# Designing a minibinder for a glutaredoxin-dependent peroxiredoxin

A proline, the second of two in a row, stands at the start of a short helix on our target, a glutaredoxin-dependent peroxiredoxin. Around it lie tyrosines, a stretch of strand and a loop bearing an asparagine and a threonine. The binder facing this site has 78 residues in three helices.

Target sequence: MASKHWIAGVVIAAAAGMGAWVYSGAGQTAAPQSTFVLLDGSKQTTADLKGKVTLVNFWATSCTTCVAEMPEIVATHQKFQSQGFETLAVAMSYDPPSYVVNFADSRKLPFKVALDNTGAVARAWGDVQLTPTTYIVNKRGDIVKRYVGAPDFAELHRLIEKLLAEA

Starting binder: NEELRQFRRDLRFDIRVMRQSPDADPREGFRVFREGQERHLREFKERMRREGASEEDLEELERFFDEELDDYERRHVQ

Structure prediction before any mutation:
């Protein structure tokens, strides 16, 4: 009787441990290889994200929810930038570049803004069609979280703190 | 109409930005860009019409739009 209870306990603990590993690994996917054309004409690639925690936000100037959340994206960037956090705001292909430039300039956006005129970035990142869509990329260049719609910023800040503490 | 002139300046700026965009498939990239600009033109024309712009002015704007994008396609997509 006692030996069967010990064996069952070991099997349950092993299954719980394997389950934790599967859940931990199942949410990570390498960020798609992409080239981001920034508003100043310079380019950044997915490989350039490594070593930093990056918020990648797909948005448009015509997206009411995107515009309404932008102050919280700015506050998040300002809070974590000095700790190795980066923000990359990717304007959707249907947003005229002139509108994006005017928005970024008038709002004094403190982070990188990219144009996706061809739609190639949105397609590579899972065919993004709904805005805002926000990805969190860890220091290894893996996507660890996706938000469709405005994120819970308290949850987002806790995630960023955790990822910044990782190697 | 100053807004119509601004639309023309914005279109030319947007085309210059598109020329600088990397694209492994230039035909598909141009198609996507043009579709976005066509949506923008339709929305702009609807607003201008509500604000009293004449159909003649809007047709002239559409001809300008088509000419600029057709010219870009001939020069840079082939």
């Amino acid at each position: 009787m006692a030996s069967k209870h010990w064996i069952a306990g070991v099997v349950i603990a092993a299954a719980a441990g394997m389950g934790a590993w599967v859940y931990s690994g199942a949410g990570q996917t390498a960020a798609p290889q992409s080239t981001f054309v920034l508003l100043d004409g310079s380019k950044q690639t997915t490989a350039d994200l490594k070593g930093k925690v990056t918020l990648v936000n797909f948005w448009a100037t015509s997206c009411t929810t995107c515009v309404a959340e932008m102050p919280e994206i700015v506050a998040t960037h300002q809070k974590f930038q000095s700790q190795g956090f980066e923000t990359l705001a990717v304007a959707m292909s249907y947003d005229p570049p002139s509108y994006v430039v005017n928005f970024a300039d008038s709002r004094k956006l403190p982070f990188k803004v990219a144009l996706d005129n061809t739609g190639a970035v949105a397609r590579a990142w899972g065919d993004v069609q709904l805005t805002p869509t926000t990805y969190i990329v860890n220091k290894r260049g893996d996507i660890v979280k996706r938000y469709v719609g405005a994120p819970d910023f308290a949850e987002l800040h806790r995630l960023i703190e955790k990822l910044l503490a990782e190697a | 109409n100053e807004e119509l002139r601004q639309f023309r300046r914005d279109l030319r700026f947007d085309i210059r930005v598109m020329r600088q965009s990397p694209d492994a498939d230039p035909r598909e990239g141009f198609r996507v860009f043009r579709e976005g600009q066509e949506r923008h033109l339709r929305e702009f024309k609807e607003r201008m019409r509500r604000e009293g712009a004449s159909e003649e002015d809007l047709e002239e704007l559409e001809r300008f739009f088509d000419e600029e994008l057709d010219d870009y396609e001939r020069r840079h997509v082939q």

None of these binders has been made or assayed, and every structure and outcome is a computed prediction. A script picks the substitutions, and each variant is built on and compared with the best design so far, the incumbent. Substitutions always refer to the binder.

## Asp23→Pro + His76→Tyr

The binder's loop residue Asp23 rests against target Thr118, while His76, in helix 3, has no lasting target contact. The variant is predicted to bind far less strongly, and no reliable complex emerges. Proline may distort the loop, but the two substitutions cannot be judged separately.

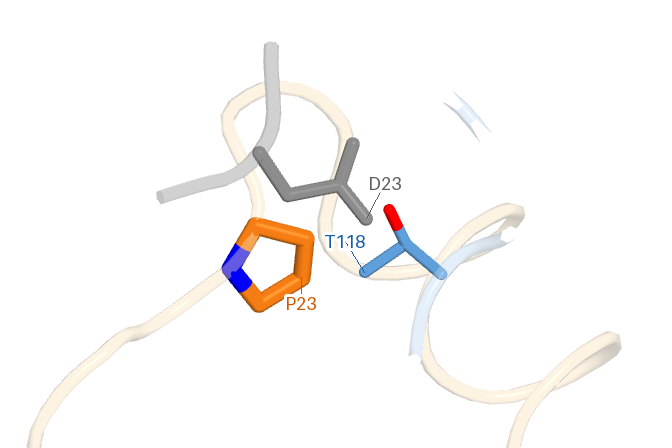
Asp23→Pro near target Thr118, with the variant laid onto the earlier pose; the old side chain is gray, the new one orange and target residues blue. These views use one predicted model apiece and draw its polar contacts as dashes; the text counts only contacts that most of the models share.

## Asp14→Asn

Asp14, in the binder's first helix, lies against target Pro96 and Pro97 and hydrogen-bonds to the side chain and backbone of Ser98. Taken on its own, Asp14→Asn is predicted to disfavor binding.

Asn14 keeps only Pro97, and binder Val17, Pro22 and Asp23 lose contacts too. Aspartate suits the exposed backbone NH groups at the start of a helix, so a neutral amide may anchor this design less securely.

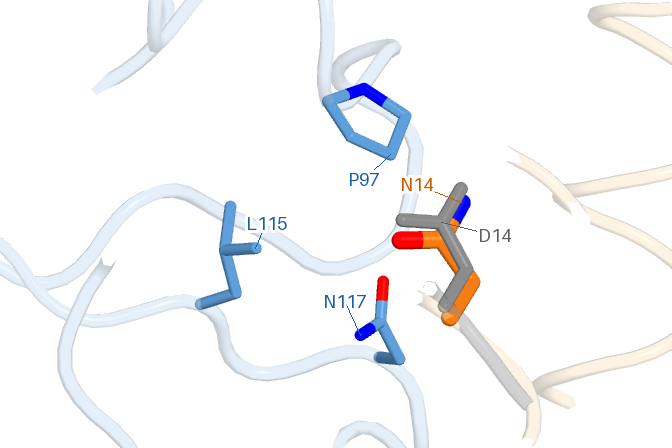
Asp14→Asn with target Pro97, Leu115 and Asn117, the old binder laid onto the new pose.

## Gly29→Glu

Gly29, in binder helix 2, only grazes target Asn117 and Thr118. Glutamate here brings a large predicted loss of affinity, and the binder finds no convincing placement. There may be too little room for a long, charged side chain.

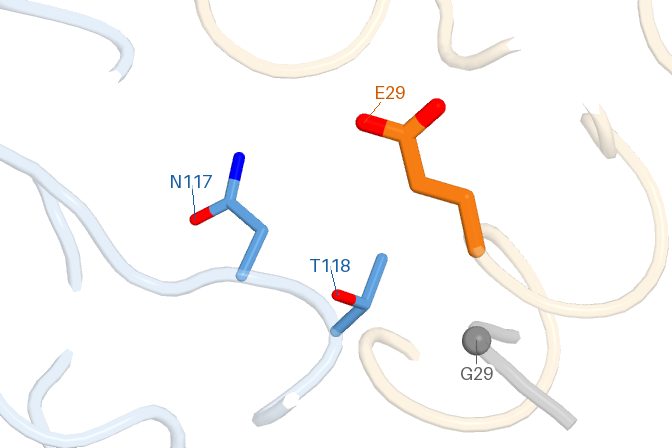
Gly29→Glu beside target Asn117 and Thr118.

## His40→Trp

Farther along binder helix 2, His40 sits against target Pro96 and Tyr99. The bottom line on His40→Trp is improved predicted binding, and it becomes the incumbent.

Trp40 keeps both partners and adds a hydrogen bond to Tyr99. The broad indole ring plausibly covers the proline and tyrosine better while offering a donor. Elsewhere, binder Asp23 gains a salt bridge to target Arg123, and binder Pro22 leaves target Lys43.

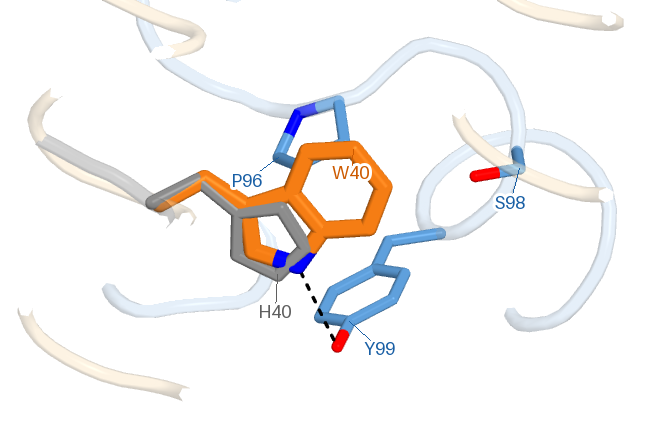
His40→Trp with target Pro96, Ser98 and Tyr99.

## Asp14→Asn on the Trp40 background

Binder Asp14 still touches target Pro96 and Pro97 and hydrogen-bonds to Ser98. This time the asparagine variant is expected to bind about as strongly, and the incumbent stays.

Asn14 gives up Pro96 but retains Pro97 and the Ser98 hydrogen bonds. Trp40 may steady the pose enough to make the charge dispensable.

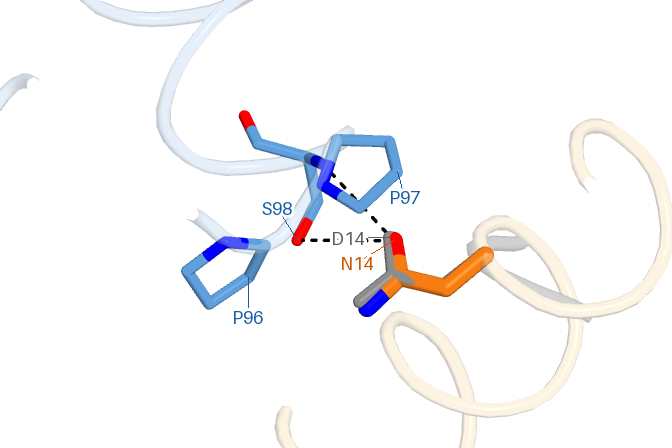
Asp14→Asn beside target Pro96, Pro97 and Ser98.

## Asp14→Asn + Ser21→Asn

The same substitution at the Ser98 contact now accompanies one at binder Ser21, a loop residue hydrogen-bonded to target Asn117. Together they appear to disfavor binding in the modelled complex.

Asn21 trades that bond for contact with target Val37, and binder Pro22 loses target Thr35. Asn14 keeps Pro97 but hydrogen-bonds only to Ser98's backbone. Since Asn14 alone is predicted to be neutral on this background, Asn21 or its pairing with Asn14 is the likely cause.

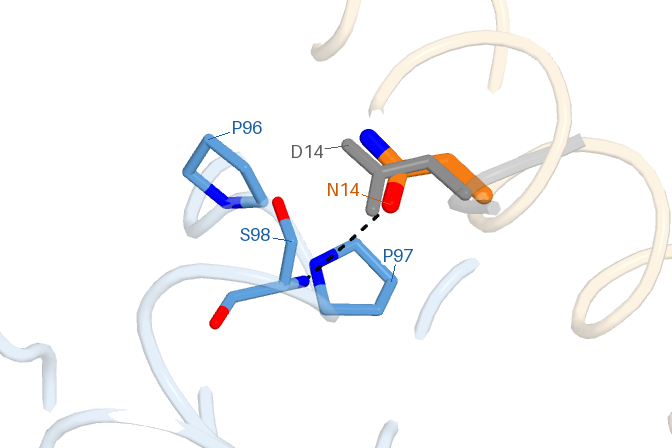
Asp14→Asn in the double variant, with target Pro96, Pro97 and Ser98.

## Asp14→Val

Valine replaces the binder aspartate that meets the target's proline pair and Ser98. Predicted affinity falls steeply, with no dependable pose. Unlike aspartate or asparagine, valine has no side-chain hydrogen bonds to offer, which probably leaves Ser98 without a partner.

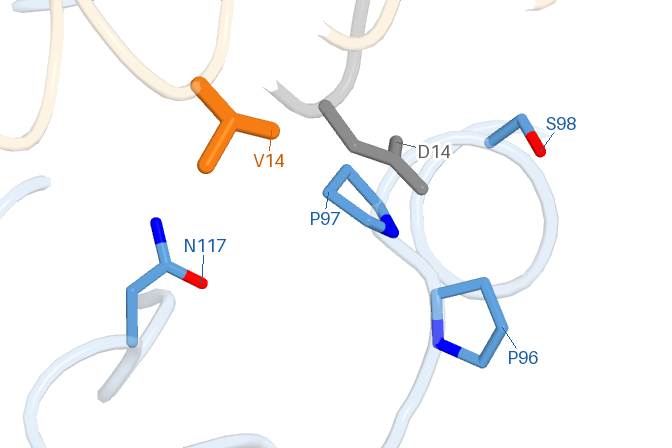
Asp14→Val with target Pro96, Pro97, Ser98 and Asn117.

## Val17→Tyr

Val17, in binder helix 1, nestles against target Pro97. For tyrosine, the verdict is poorer predicted binding.

Tyr17 keeps Pro97, reaches target Leu39 and Leu115, and hydrogen-bonds to Leu39's backbone. Those additions do not explain the loss, though the larger ring might strain the fit.

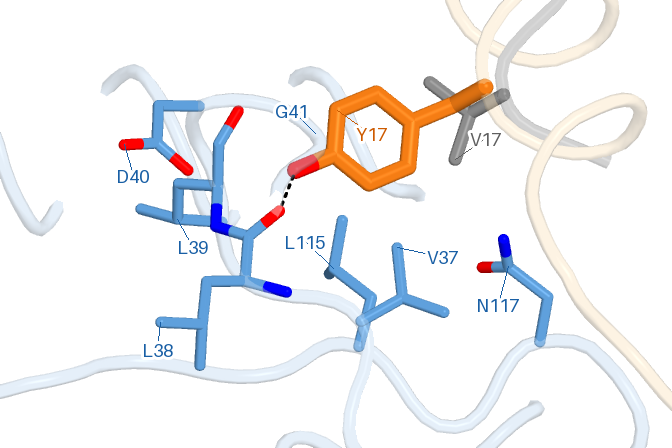
Val17→Tyr with target Val37 through Gly41, Leu115 and Asn117.

## Phe33→Tyr

Phe33, in binder helix 2, leans on target Asn117. The Phe33→Tyr variant is expected to bind much less strongly.

Tyr33 still touches Asn117, so the contacts give no explanation. One possibility is that the added hydroxyl is buried without a partner.

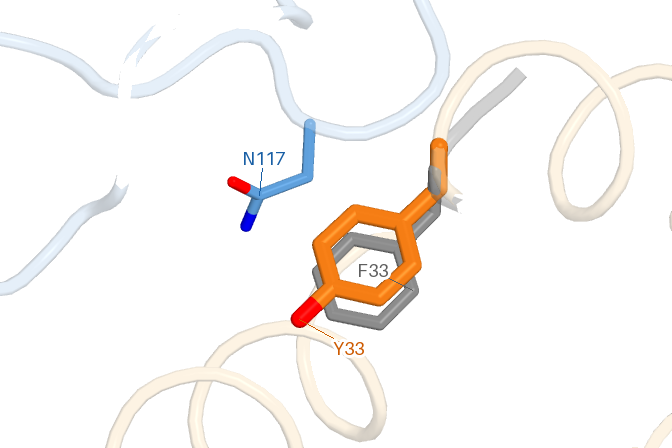
Phe33→Tyr against target Asn117.

## Pro22→Asp

In the incumbent, the binder's loop residue Pro22 lies on target Thr35 and Val37. By itself, Pro22→Asp is predicted to disfavor binding heavily.

Asp22 merely brushes Thr35 and Lys43. Binder Ser21 loses its hydrogen bond to target Asn117, and binder Arg39 leaves target Tyr94. Proline likely supplies both a nonpolar face for the strand and stiffness for the loop.

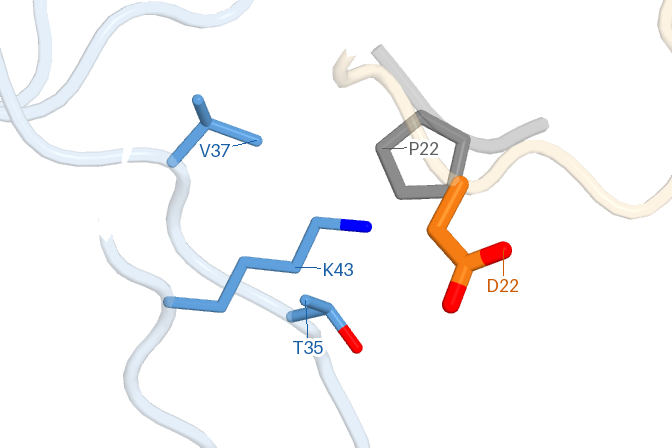
Pro22→Asp near target Thr35, Val37 and Lys43.

## Met18→Asp + Arg39→Lys

Binder Met18, in helix 1, contacts target Thr118, and binder Arg39, in helix 2, contacts target Tyr94. The pair yields a large predicted affinity loss and no trustworthy complex. Burying a carboxylate in place of methionine could be costly, but lysine also lacks arginine's flat guanidinium group, and either may matter.

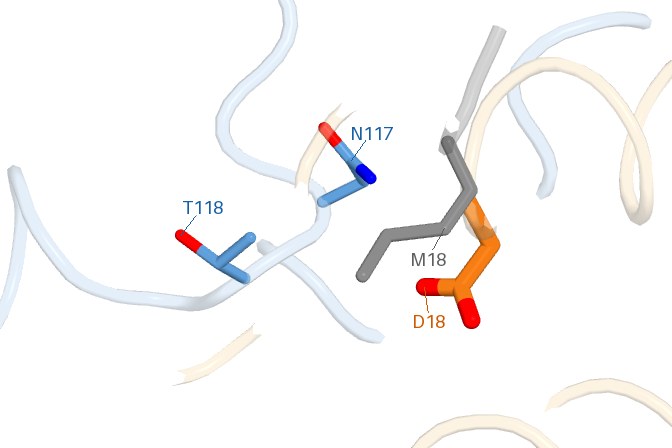
Met18→Asp with target Asn117 and Thr118.

## Gln20→Trp

Gln20, at the end of binder helix 1, scarcely reaches target Val37 and Lys43. The upshot of Gln20→Trp is better predicted binding, and it joins Trp40 in the incumbent.

Trp20 spreads across target Val37, Asp40 and Gly41. Glycine leaves the backbone exposed, which probably offers a good shelf for a flat ring. The gain comes despite losing the salt bridge between binder Asp23 and target Arg123.

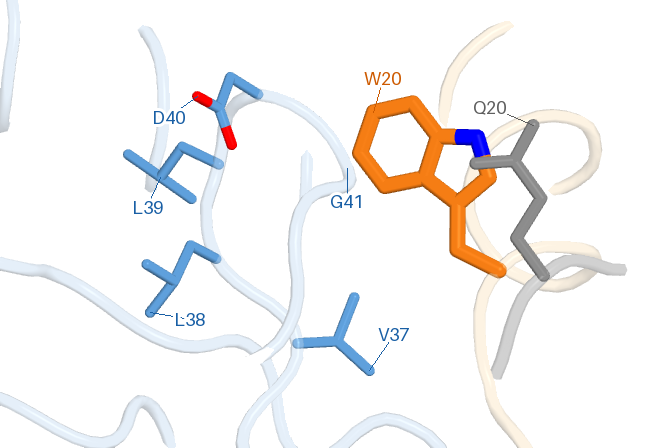
Gln20→Trp with target Val37, Leu38, Leu39, Asp40 and Gly41.

## Asp14→Asn + Met18→Phe

Both positions lie in binder helix 1, where Asp14 meets the target's prolines and Ser98, and Met18 touches target Thr118. This variant is predicted to bind more strongly, and both substitutions are carried forward.

Asn14 drops Pro96 but holds Pro97 and the Ser98 hydrogen bonds, while Phe18 covers Asn117 as well as Thr118. A rigid ring fitting that loop is an attractive explanation, but Phe18 is never tried alone, so the gain belongs to the pair.

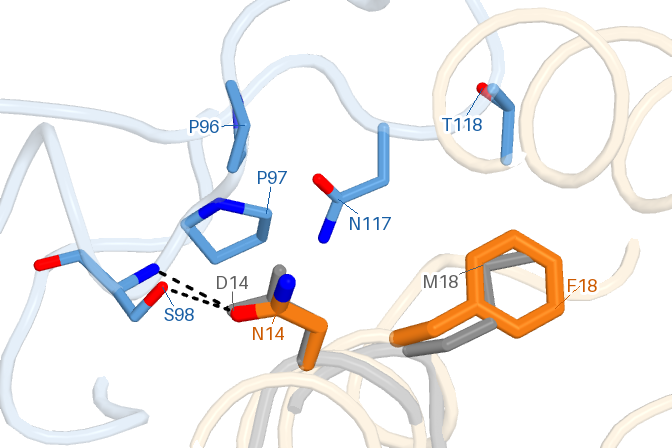
Asp14→Asn + Met18→Phe with target Pro96, Pro97, Ser98, Asn117 and Thr118.

## Phe13→Met + Arg39→Ile

Binder Phe13, in helix 1, covers target Pro97, Ser98 and Val101, while binder Arg39 lies along target Tyr94. Taken together, these substitutions are expected to disfavor binding sharply.

Met13 keeps Ser98 and Val101 but misses Pro97, and Ile39 has no consistent target contact. Losing the ring on the proline, the reach to the tyrosine, or both could account for it.

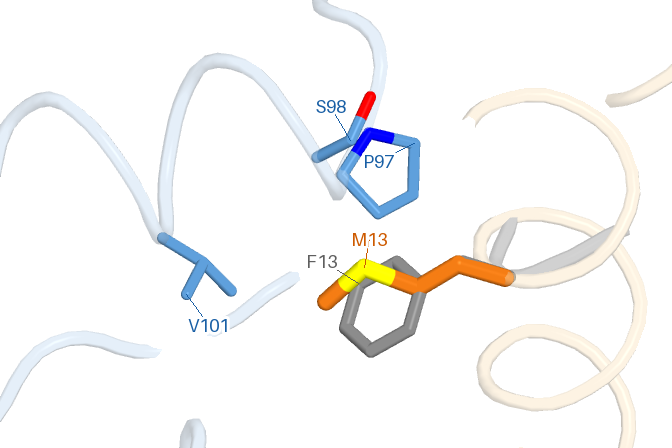
Phe13→Met beside target Pro97, Ser98 and Val101.

## Phe18→Thr + Phe33→Ala

Binder Phe18 and Phe33 both touch target Asn117, and Phe18 also meets Thr118. Replacing them gives a severe predicted loss of affinity, with no credible pose. Removing both rings probably hollows out the surface facing this loop and may loosen the binder's own core, though their shares are unknown.

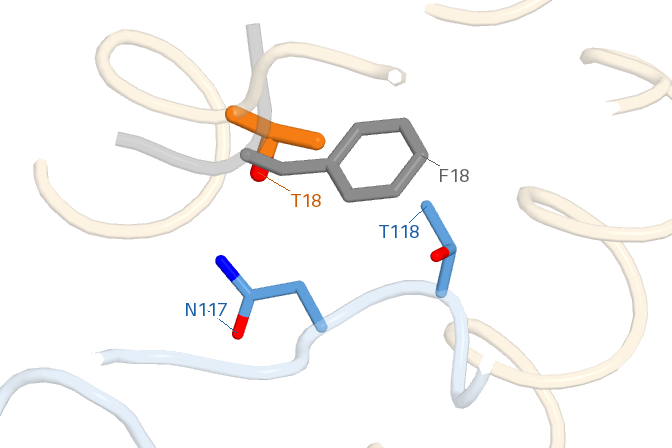
Phe18→Thr with target Asn117 and Thr118, the variant laid onto the earlier pose.

## Ser21→His + Met48→Lys

Binder Ser21 now only skims target Val37, Asn117 and Thr118, and Met48, in helix 2, makes no regular target contact. On balance, predicted binding is about unchanged, so the incumbent stands.

His21 touches target Val37 and Leu115 through Thr118, hydrogen-bonding to Asn117's backbone, and binder Phe33 gains a backbone hydrogen bond with Asn117. Lys48 stays off the interface. Why the added contacts bring no gain is unclear.

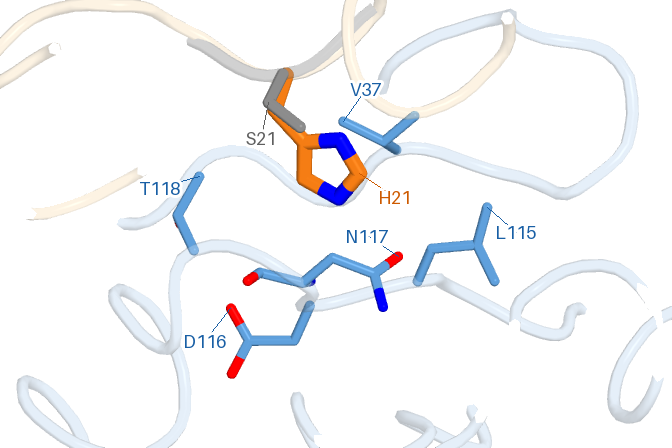
Ser21→His with target Val37, Leu115, Asp116, Asn117 and Thr118.

## What this target wants from a binder

The best design carries Asp14→Asn + Met18→Phe + Gln20→Trp + His40→Trp. It is predicted to bind far better than the starting design, with a confidently modelled interface.

Final binder: NEELRQFRRDLRFNIRVFRWSPDADPREGFRVFREGQERWLREFKERMRREGASEEDLEELERFFDEELDDYERRHVQ

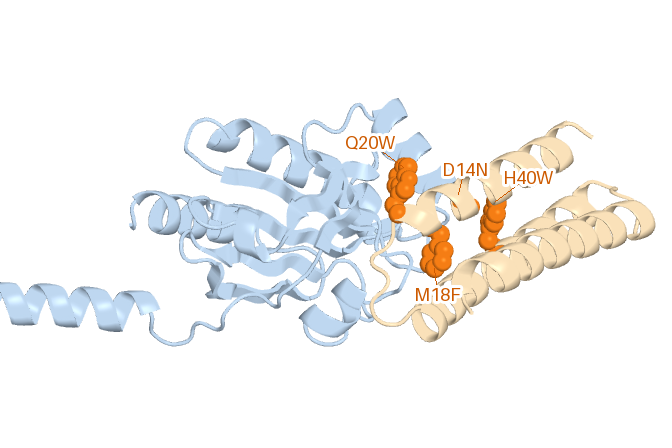
The final complex, with the target pale blue, the binder pale orange and side chains that differ from the start as orange spheres.

The predictions favor aromatic rings around a small polar anchor. That anchor is binder position 14, where aspartate or, in a suitable background, asparagine hydrogen-bonds to target Ser98. Beside it, binder Phe13 and the compact Val17 cover target Pro97, and binder Asp10 touches Ser98.

The best-supported predicted gains come from tryptophans at the flanks: binder Trp40 on target Pro96 and Tyr99, and binder Trp20 on target Val37 and Leu39 through Gly41. The target's Asn117–Thr118 loop appears to suit nonpolar partners, supplied by binder Phe18, Val32 and Phe33. Binder Pro22 is worth keeping on target Thr35. So is binder Arg39 on target Tyr94, although it is only ever replaced alongside another residue.

In the binder, the predictions argue against valine at 14, tyrosine at 17 or 33, aspartate at 22 and glutamate at 29. Paired substitutions also counsel caution about small polar residues at 18. Extra contacts alone, as Tyr17 and His21 illustrate, are no assurance of better predicted binding.